Designing a minibinder against a BC1872 family protein

The binder covers a mostly β-strand surface on its target, a BC1872 family protein from Paraliobacillus ryukyuensis. This surface combines tyrosines and small nonpolar side chains with glutamines and negatively charged glutamates.

Target sequence: MNQREIDRLVATEILGFTEHKSEVGTTAFLIDEPNDRTYFFLGDDREFSPSERIEDAWTVVDKLQEMKYQVQISTHGGTYEVECARYEDVCYFSQEERTVQLAICKIALEVAGFEESE

Starting binder, 68 residues: GEPFRLKTKYFREGGELWVAVRVYDKNGNLLFKFRRKVSEILKPKELTPNTFFQVRRIIKAEVARALQ

Folding the sequences together gives this model.
Amino acid sequence: MNQREIDRLVATEILGFTEHKSEVGTTAFLIDEPNDRTYFFLGDDREFSPSERIEDAWTVVDKLQEMKYQVQISTHGGTYEVECARYEDVCYFSQEERTVQLAICKIALEVAGFEESE
Amino acid sequence: GEPFRLKTKYFREGGELWVAVRVYDKNGNLLFKFRRKVSEILKPKELTPNTFFQVRRIIKAEVARALQ
Repeated sequence: MNQREIDRLVATEILGFTEHKSEVGTTAFLIDEPNDRTYFFLGDDREFSPSERIEDAWTVVDKLQEMKYQVQISTHGGTYEVECARYEDVCYFSQEERTVQLAICKIALEVAGFEESE
Repeated sequence: GEPFRLKTKYFREGGELWVAVRVYDKNGNLLFKFRRKVSEILKPKELTPNTFFQVRRIIKAEVARALQ
């Protein structure tokens, strides 16, 4: 799964953004209707990019907290570990990546039910 | 980073909280796996999400020592 697809799925499956597709069926905009915000999202020109931009990744952390997950971030000499846990349903996930943004996104995708392939 | 990666999953069985651990090398090969009762690792006054975080750190340290 590439970073554009990660960003798209995090937006739609965790944050509840709506996709607006171009005539060729490619996502062109991501729409946060409750906050009246629209993000250009085509090719490499991604205004919403939680896998790269910390500000966008933090909206994902906020959403996980709204879902009652506790989130922990730690550093390991050049990598970041992100964990989240919700005790009442015995849920625990962890990811380790070279950037904290990517680790946050991947943890959110696990929460949404997307398995890490490999 | 560490020369290995841990994947941990928690579950309840027989009235106990358990942790299942899978240990992978840097190339993604499974080195070994095991299960333990959380109560054998850590007995906090209250069980909270932080229990999962603490247990993982203890296991990570134990695995690091075992692989030296």

The binder meets this surface mainly through its first strand and its helix. Nothing here is measured in a lab: both the structures and the effects of mutations are computed. Each design is made from the template, meaning the best design so far, and compared with it. All mutations are in the binder, and residues numbered 70 or higher belong to the target.

1. K60→T replaces a helix lysine that forms a salt bridge with target E81. How is binding expected to compare with the template's? It is likely impaired, so K60 stays. The binder can no longer be placed reliably, perhaps because threonine has neither the charge nor the reach to pair with E81.

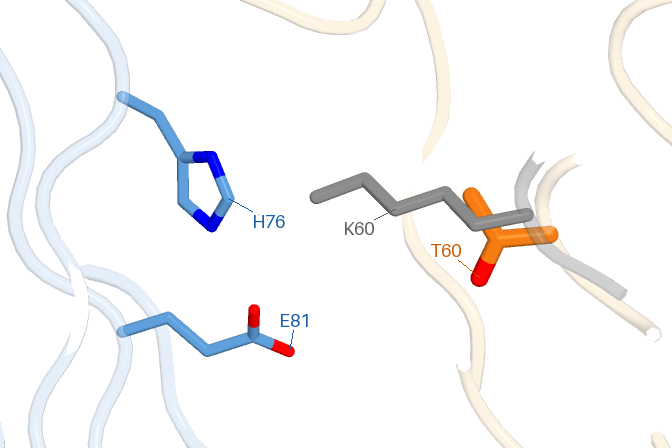
K60→T near target H76 and E81, with the old side chain gray, the new one orange and target residues blue. These views use one predicted model apiece and draw its polar contacts as dashes; only those that persist from model to model count as bonds in the text.

2. P49→A changes a helix proline that rests against target Q70, A85 and Y87. Is predicted binding lower or higher? Much higher, and this design becomes the template. Alanine keeps Q70 and A85 but gives up Y87. Its methyl group may fit here more easily than the rigid proline ring.

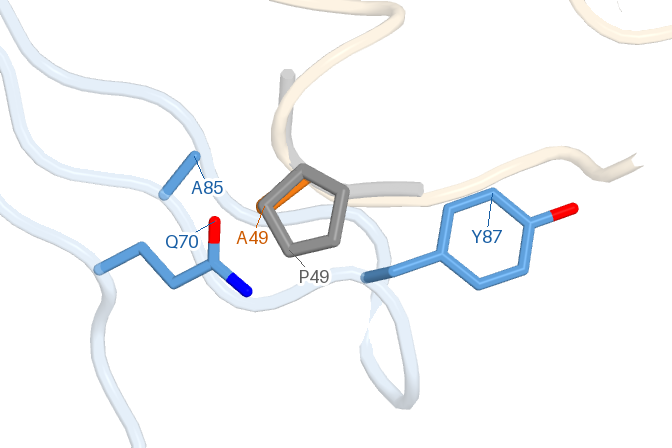
P49→A beside target Q70, A85 and Y87.

3. T48→L alters a loop residue that only grazes target Y87. Is the interaction likely to be reinforced? No, it is likely to be badly undermined. Leucine also just grazes Y87, while binder G1 loses a backbone hydrogen bond to target H76. The local contacts do not explain so large a drop.

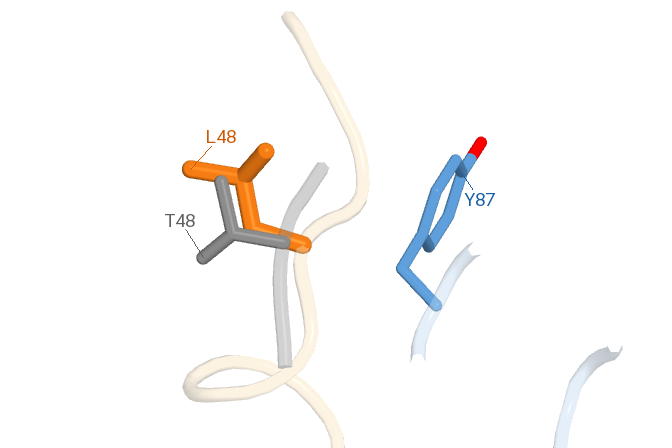
T48→L beside target Y87.

4. E2→L removes a charge from a loop position with no lasting target contact. Would you expect it to destabilise the complex? No, stability likely stays about the same, and the template is unchanged. Leucine finds no steady partner either.

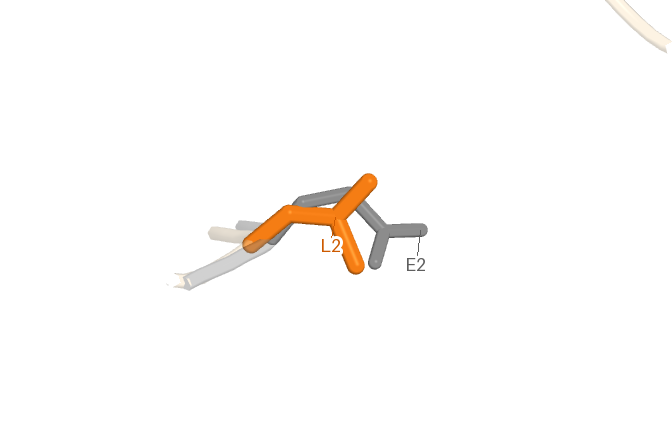
E2→L, with no target residue near enough to draw.

5. L47→Y replaces a loop leucine lying against target Y87. What is the expected effect on binding? It is likely improved, and Y47 is carried forward. Tyrosine keeps the same partner, and its flat aromatic ring may match that of Y87 better.

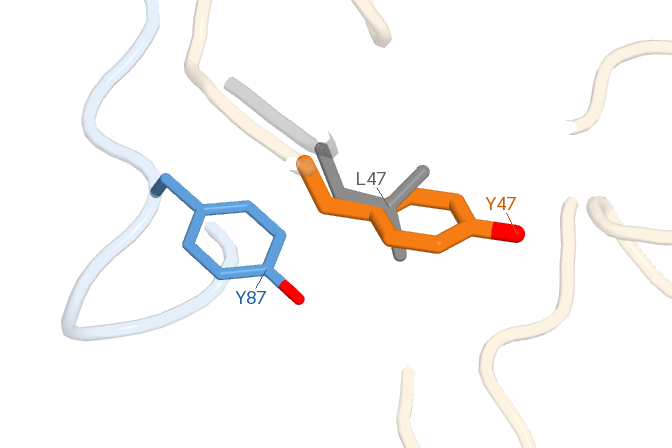
L47→Y beside target Y87.

6. L6→M changes a first-strand residue that brushes target S94. Does predicted binding fall or rise? Neither; it is essentially the same, and L6 stays. Methionine makes no lasting contact, and although binder K7 gains a hydrogen bond to the S94 backbone, no clear benefit follows.

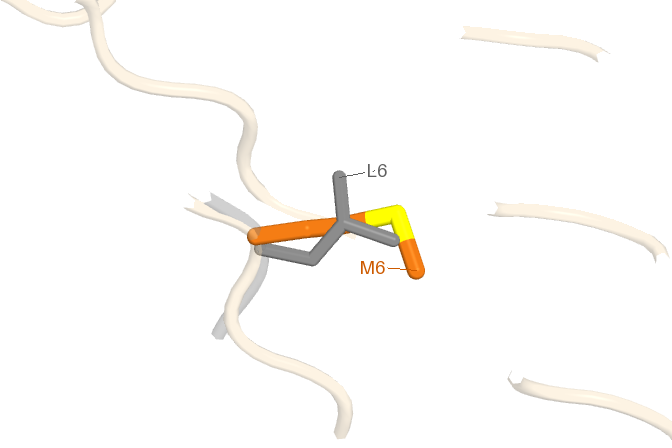
L6→M, with no target residue near enough to draw.

7. K60→R swaps the lysine paired with target E81 for arginine. Is this likely to reinforce the interaction? No, it is likely left as is, and the template keeps K60. Arginine preserves the salt bridge, suggesting that either long, positive side chain serves. Elsewhere, binder G1 and K7 gain hydrogen bonds to the target backbone, while T8 loses touch with Y92.

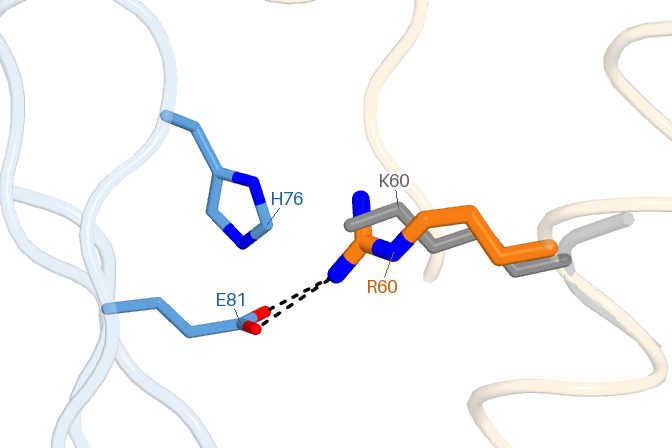
K60→R near target H76 and E81.

8. E2→L/F11→Y/R56→V changes three sites. Binder E2 has no steady partner and F11 skims target V90, while R56, on the helix, forms a salt bridge with E81 and both hydrogen-bonds to and leans on Y92. Would you expect the complex to be destabilised? No, it is likely stabilised, and all three mutations enter the template. L2 and Y11 engage the target as little as before, and V56 keeps only the packing against Y92. A compact nonpolar group may suit that ring, but although E2→L alone looks neutral, the other two mutations cannot be separated.

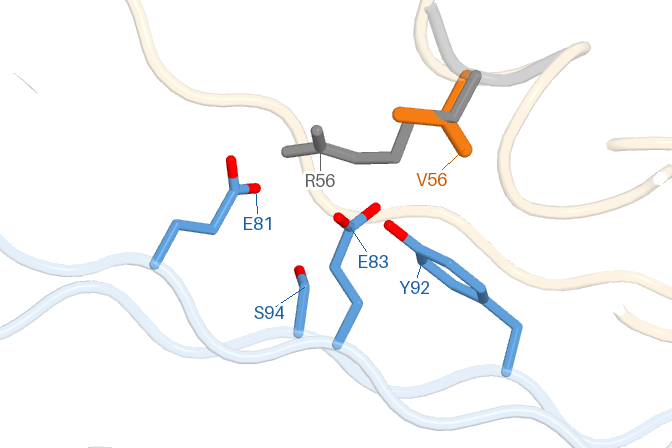
R56→V among target E81, E83, Y92 and S94.

9. V56→A trims the valine that sits against target Y92. How should binding compare with the template's? It is likely impaired. Alanine still touches Y92 but probably covers less of the ring. Binder R5 also loses its packing and salt bridge with target E96.

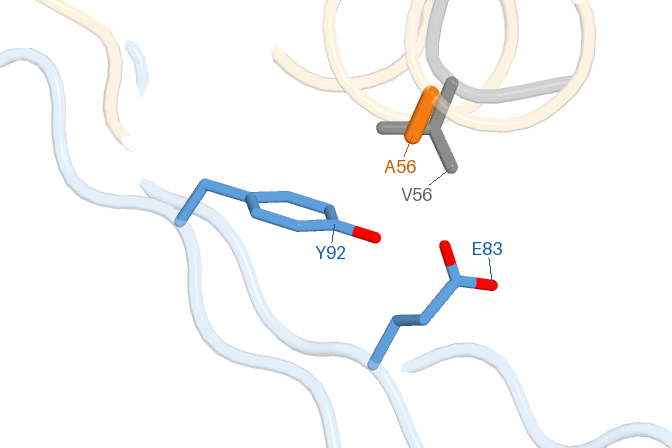
V56→A near target E83 and Y92.

10. L17→A/A49→M/R57→H alters a second-strand leucine that skims target Y87 and V90, the alanine against Q70 and A85, and a helix arginine that hydrogen-bonds to Q72 and pairs with E83. Is predicted binding lower or higher? Much lower, and no dependable binding arrangement emerges. Methionine may crowd its site, and the shorter, mostly neutral histidine is probably a poor partner for E83, but no single mutation can be blamed.

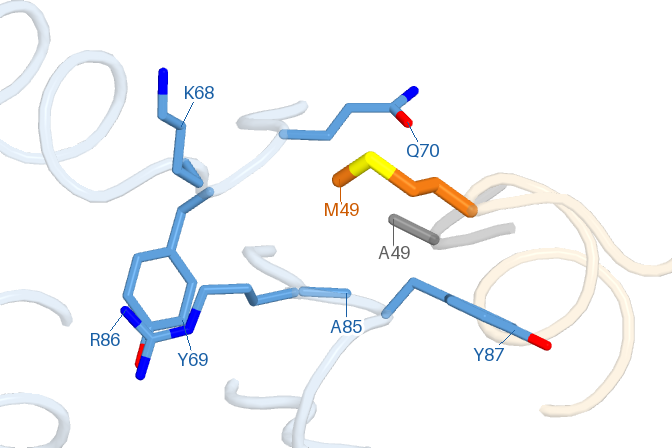
A49→M among target residues including Q70, A85, R86 and Y87.

11. A49→Y puts a large ring where alanine meets target Q70 and A85. Is the interaction likely to be reinforced? No, it is likely to be severely undermined. Tyrosine retains only Q70, and binder F52 loses contact with Y92. The added bulk may keep the helix from settling against the target.

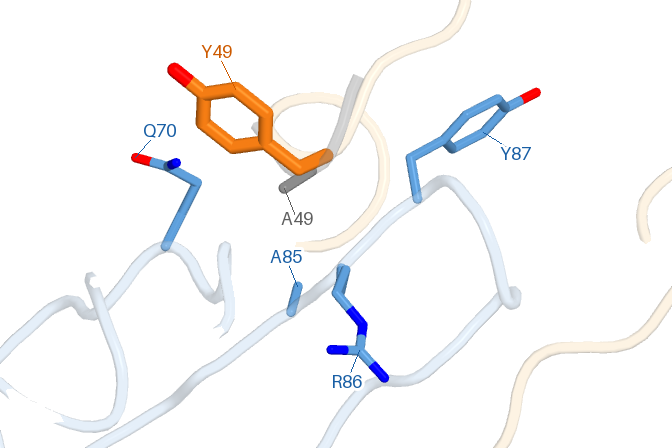
A49→Y beside target Q70, A85, R86 and Y87.

12. Y10→K replaces a first-strand tyrosine that lies against target Y92. Would you expect this to destabilise the complex? Yes, it is likely to be greatly destabilised. The binder's placement becomes uncertain, plausibly because a flexible, charged chain cannot stand in for packing between rings.

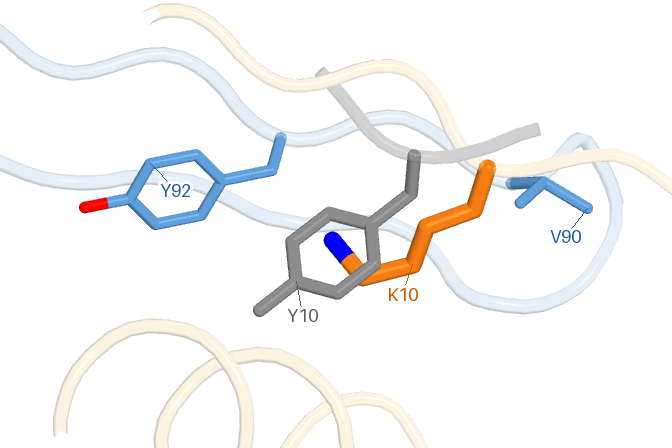
Y10→K near target V90 and Y92.

13. R5→W/N50→S/R57→H changes binder R5, which lies against target E96 and pairs with its charge, N50, which grazes Q70 and Q72, and R57, the partner of Q72 and E83. What binding outcome is expected? It is likely to be strongly impaired. Neither W5 nor H57 holds a steady contact, and S50 only brushes Q70. Losing the arginine salt bridges is a plausible cause, though each mutation's share is unknown.

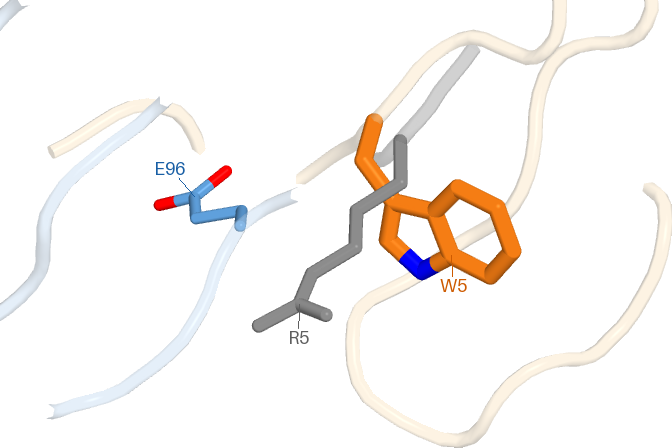
R5→W near target E96.

14. K7→R/Y47→H/A49→V alters a strand lysine that brushes target S94, Q95 and E110, the tyrosine against Y87, and the alanine against Q70 and A85. Does predicted binding go down or up? Far down. Yet R7 gains a salt bridge with E110, and H47 and V49 keep their predecessors' partners, so the contacts do not explain the loss. Crowding by valine would fit the other results at position 49, but it is not tested alone.

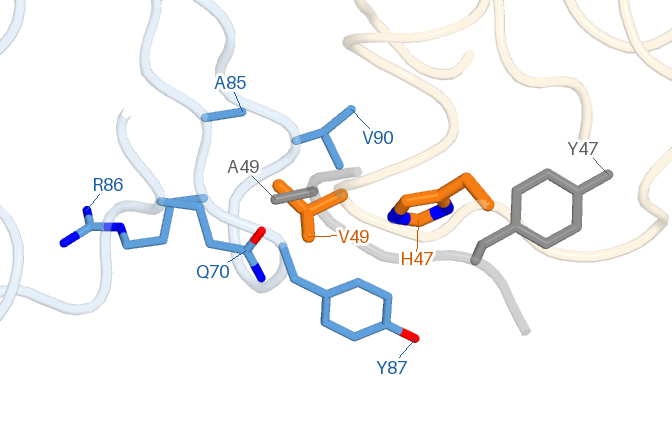
Y47→H/A49→V beside target Q70, A85, R86, Y87 and V90.

15. V56→K puts a positive charge in place of the valine against target Y92. Is that likely to reinforce the interaction? No, it is likely undermined. Lysine still touches Y92, pairs with E81 and hydrogen-bonds to Y92 and S94, but binder R5 loses its hold on E96. The new polar bonds may not repay that loss and the cost of shedding water.

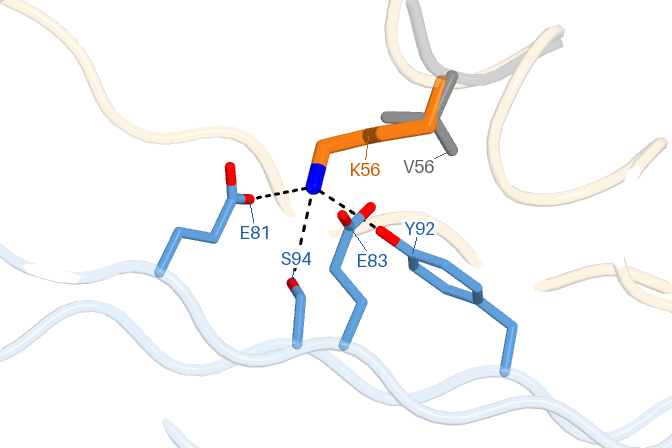
V56→K among target E81, E83, Y92 and S94.

16. F52→W enlarges a helix ring nestled among target A85, Y87, V90 and Y92. Would you expect a less stable complex? Yes, likely a much less stable one. Tryptophan hydrogen-bonds to the R86 backbone but loses Y92. Binder Y10, L17 and A49 gain contacts, while T8 leaves Y92, Y47 leaves Y87 and R12 loses its hydrogen bond to Y87. The larger ring seems to disturb the surrounding fit.

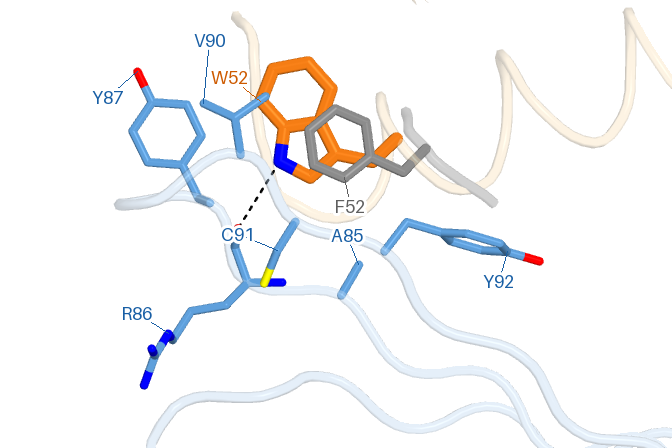
F52→W among target residues including A85, R86, Y87, V90 and Y92.

17. Y10→W offers a larger aromatic group where tyrosine meets target Y92. How is binding expected to fare against the template's? It is likely impaired. Tryptophan still reaches Y92, but binder T8 no longer does, suggesting that ring size matters as well as aromatic character.

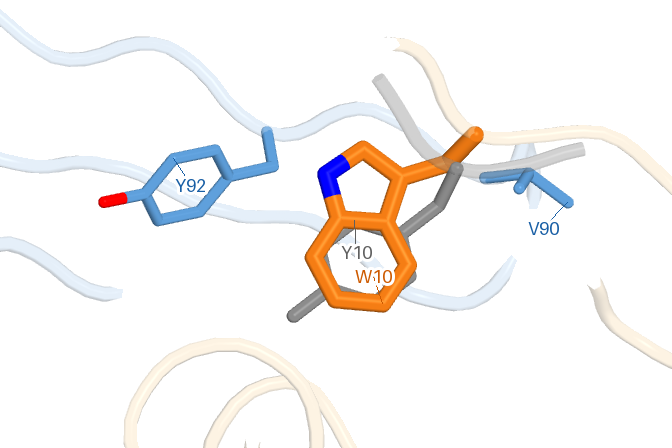
Y10→W near target V90 and Y92.

18. F52→L puts a smaller nonpolar side chain where phenylalanine touches target A85, Y87, V90 and Y92. Is predicted binding lower or higher? Lower. Leucine keeps the other partners but loses Y92, probably for lack of reach, and new contacts from binder Y10 and L17 to V90 do not appear to compensate.

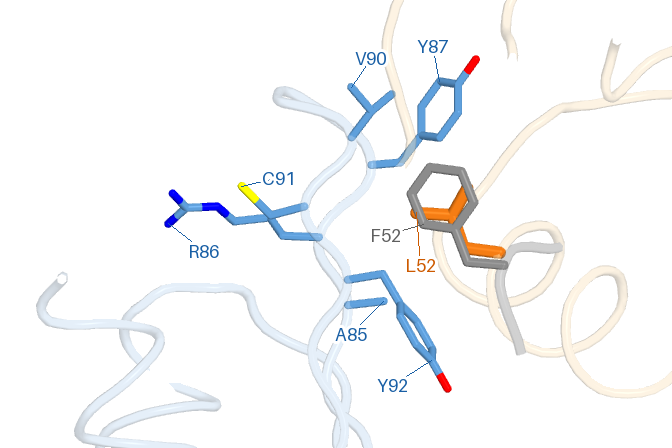
F52→L among target residues including A85, Y87, V90 and Y92.

The best overall is design 8, which carries E2→L/F11→Y/L47→Y/P49→A/R56→V relative to the start. Its predicted binding is far better than the starting binder's, and its interface is modelled with confidence.

Final sequence: GLPFRLKTKYYREGGELWVAVRVYDKNGNLLFKFRRKVSEILKPKEYTANTFFQVVRIIKAEVARALQ

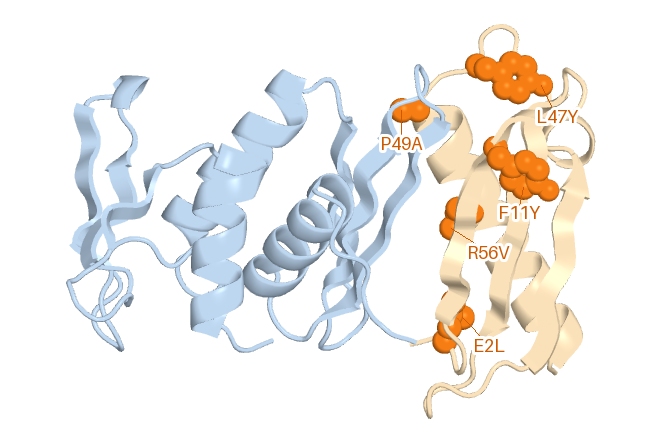
The final complex, with the target pale blue, the binder pale orange and side chains that differ from the start as orange spheres.

The predictions favor a closely fitted aromatic core around target Y87 and Y92. On the binder, this means phenylalanine at 52, tyrosine at 10 alongside T8, and tyrosine at 47, with R12 hydrogen-bonding to Y87. Binder F53 spreads across target Q70, Q72, E83, C84, A85 and Y92, although no mutation tests it. Compact side chains are preferred beside these rings: alanine at 49 against Q70 and A85, and valine at 56 against Y92.

Around that core, the predictions favor long, positive side chains facing the target's glutamates: lysine or arginine at 60 for E81 and, on the weaker evidence of combined mutations, arginines at 57 for E83 and at 5 for E96. They argue against bulk at 49, leucine at 48, threonine at 60, alanine or lysine at 56, and resizing or removing the rings at 10 and 52. An added salt bridge or hydrogen bond is not, by itself, a reason to expect tighter binding.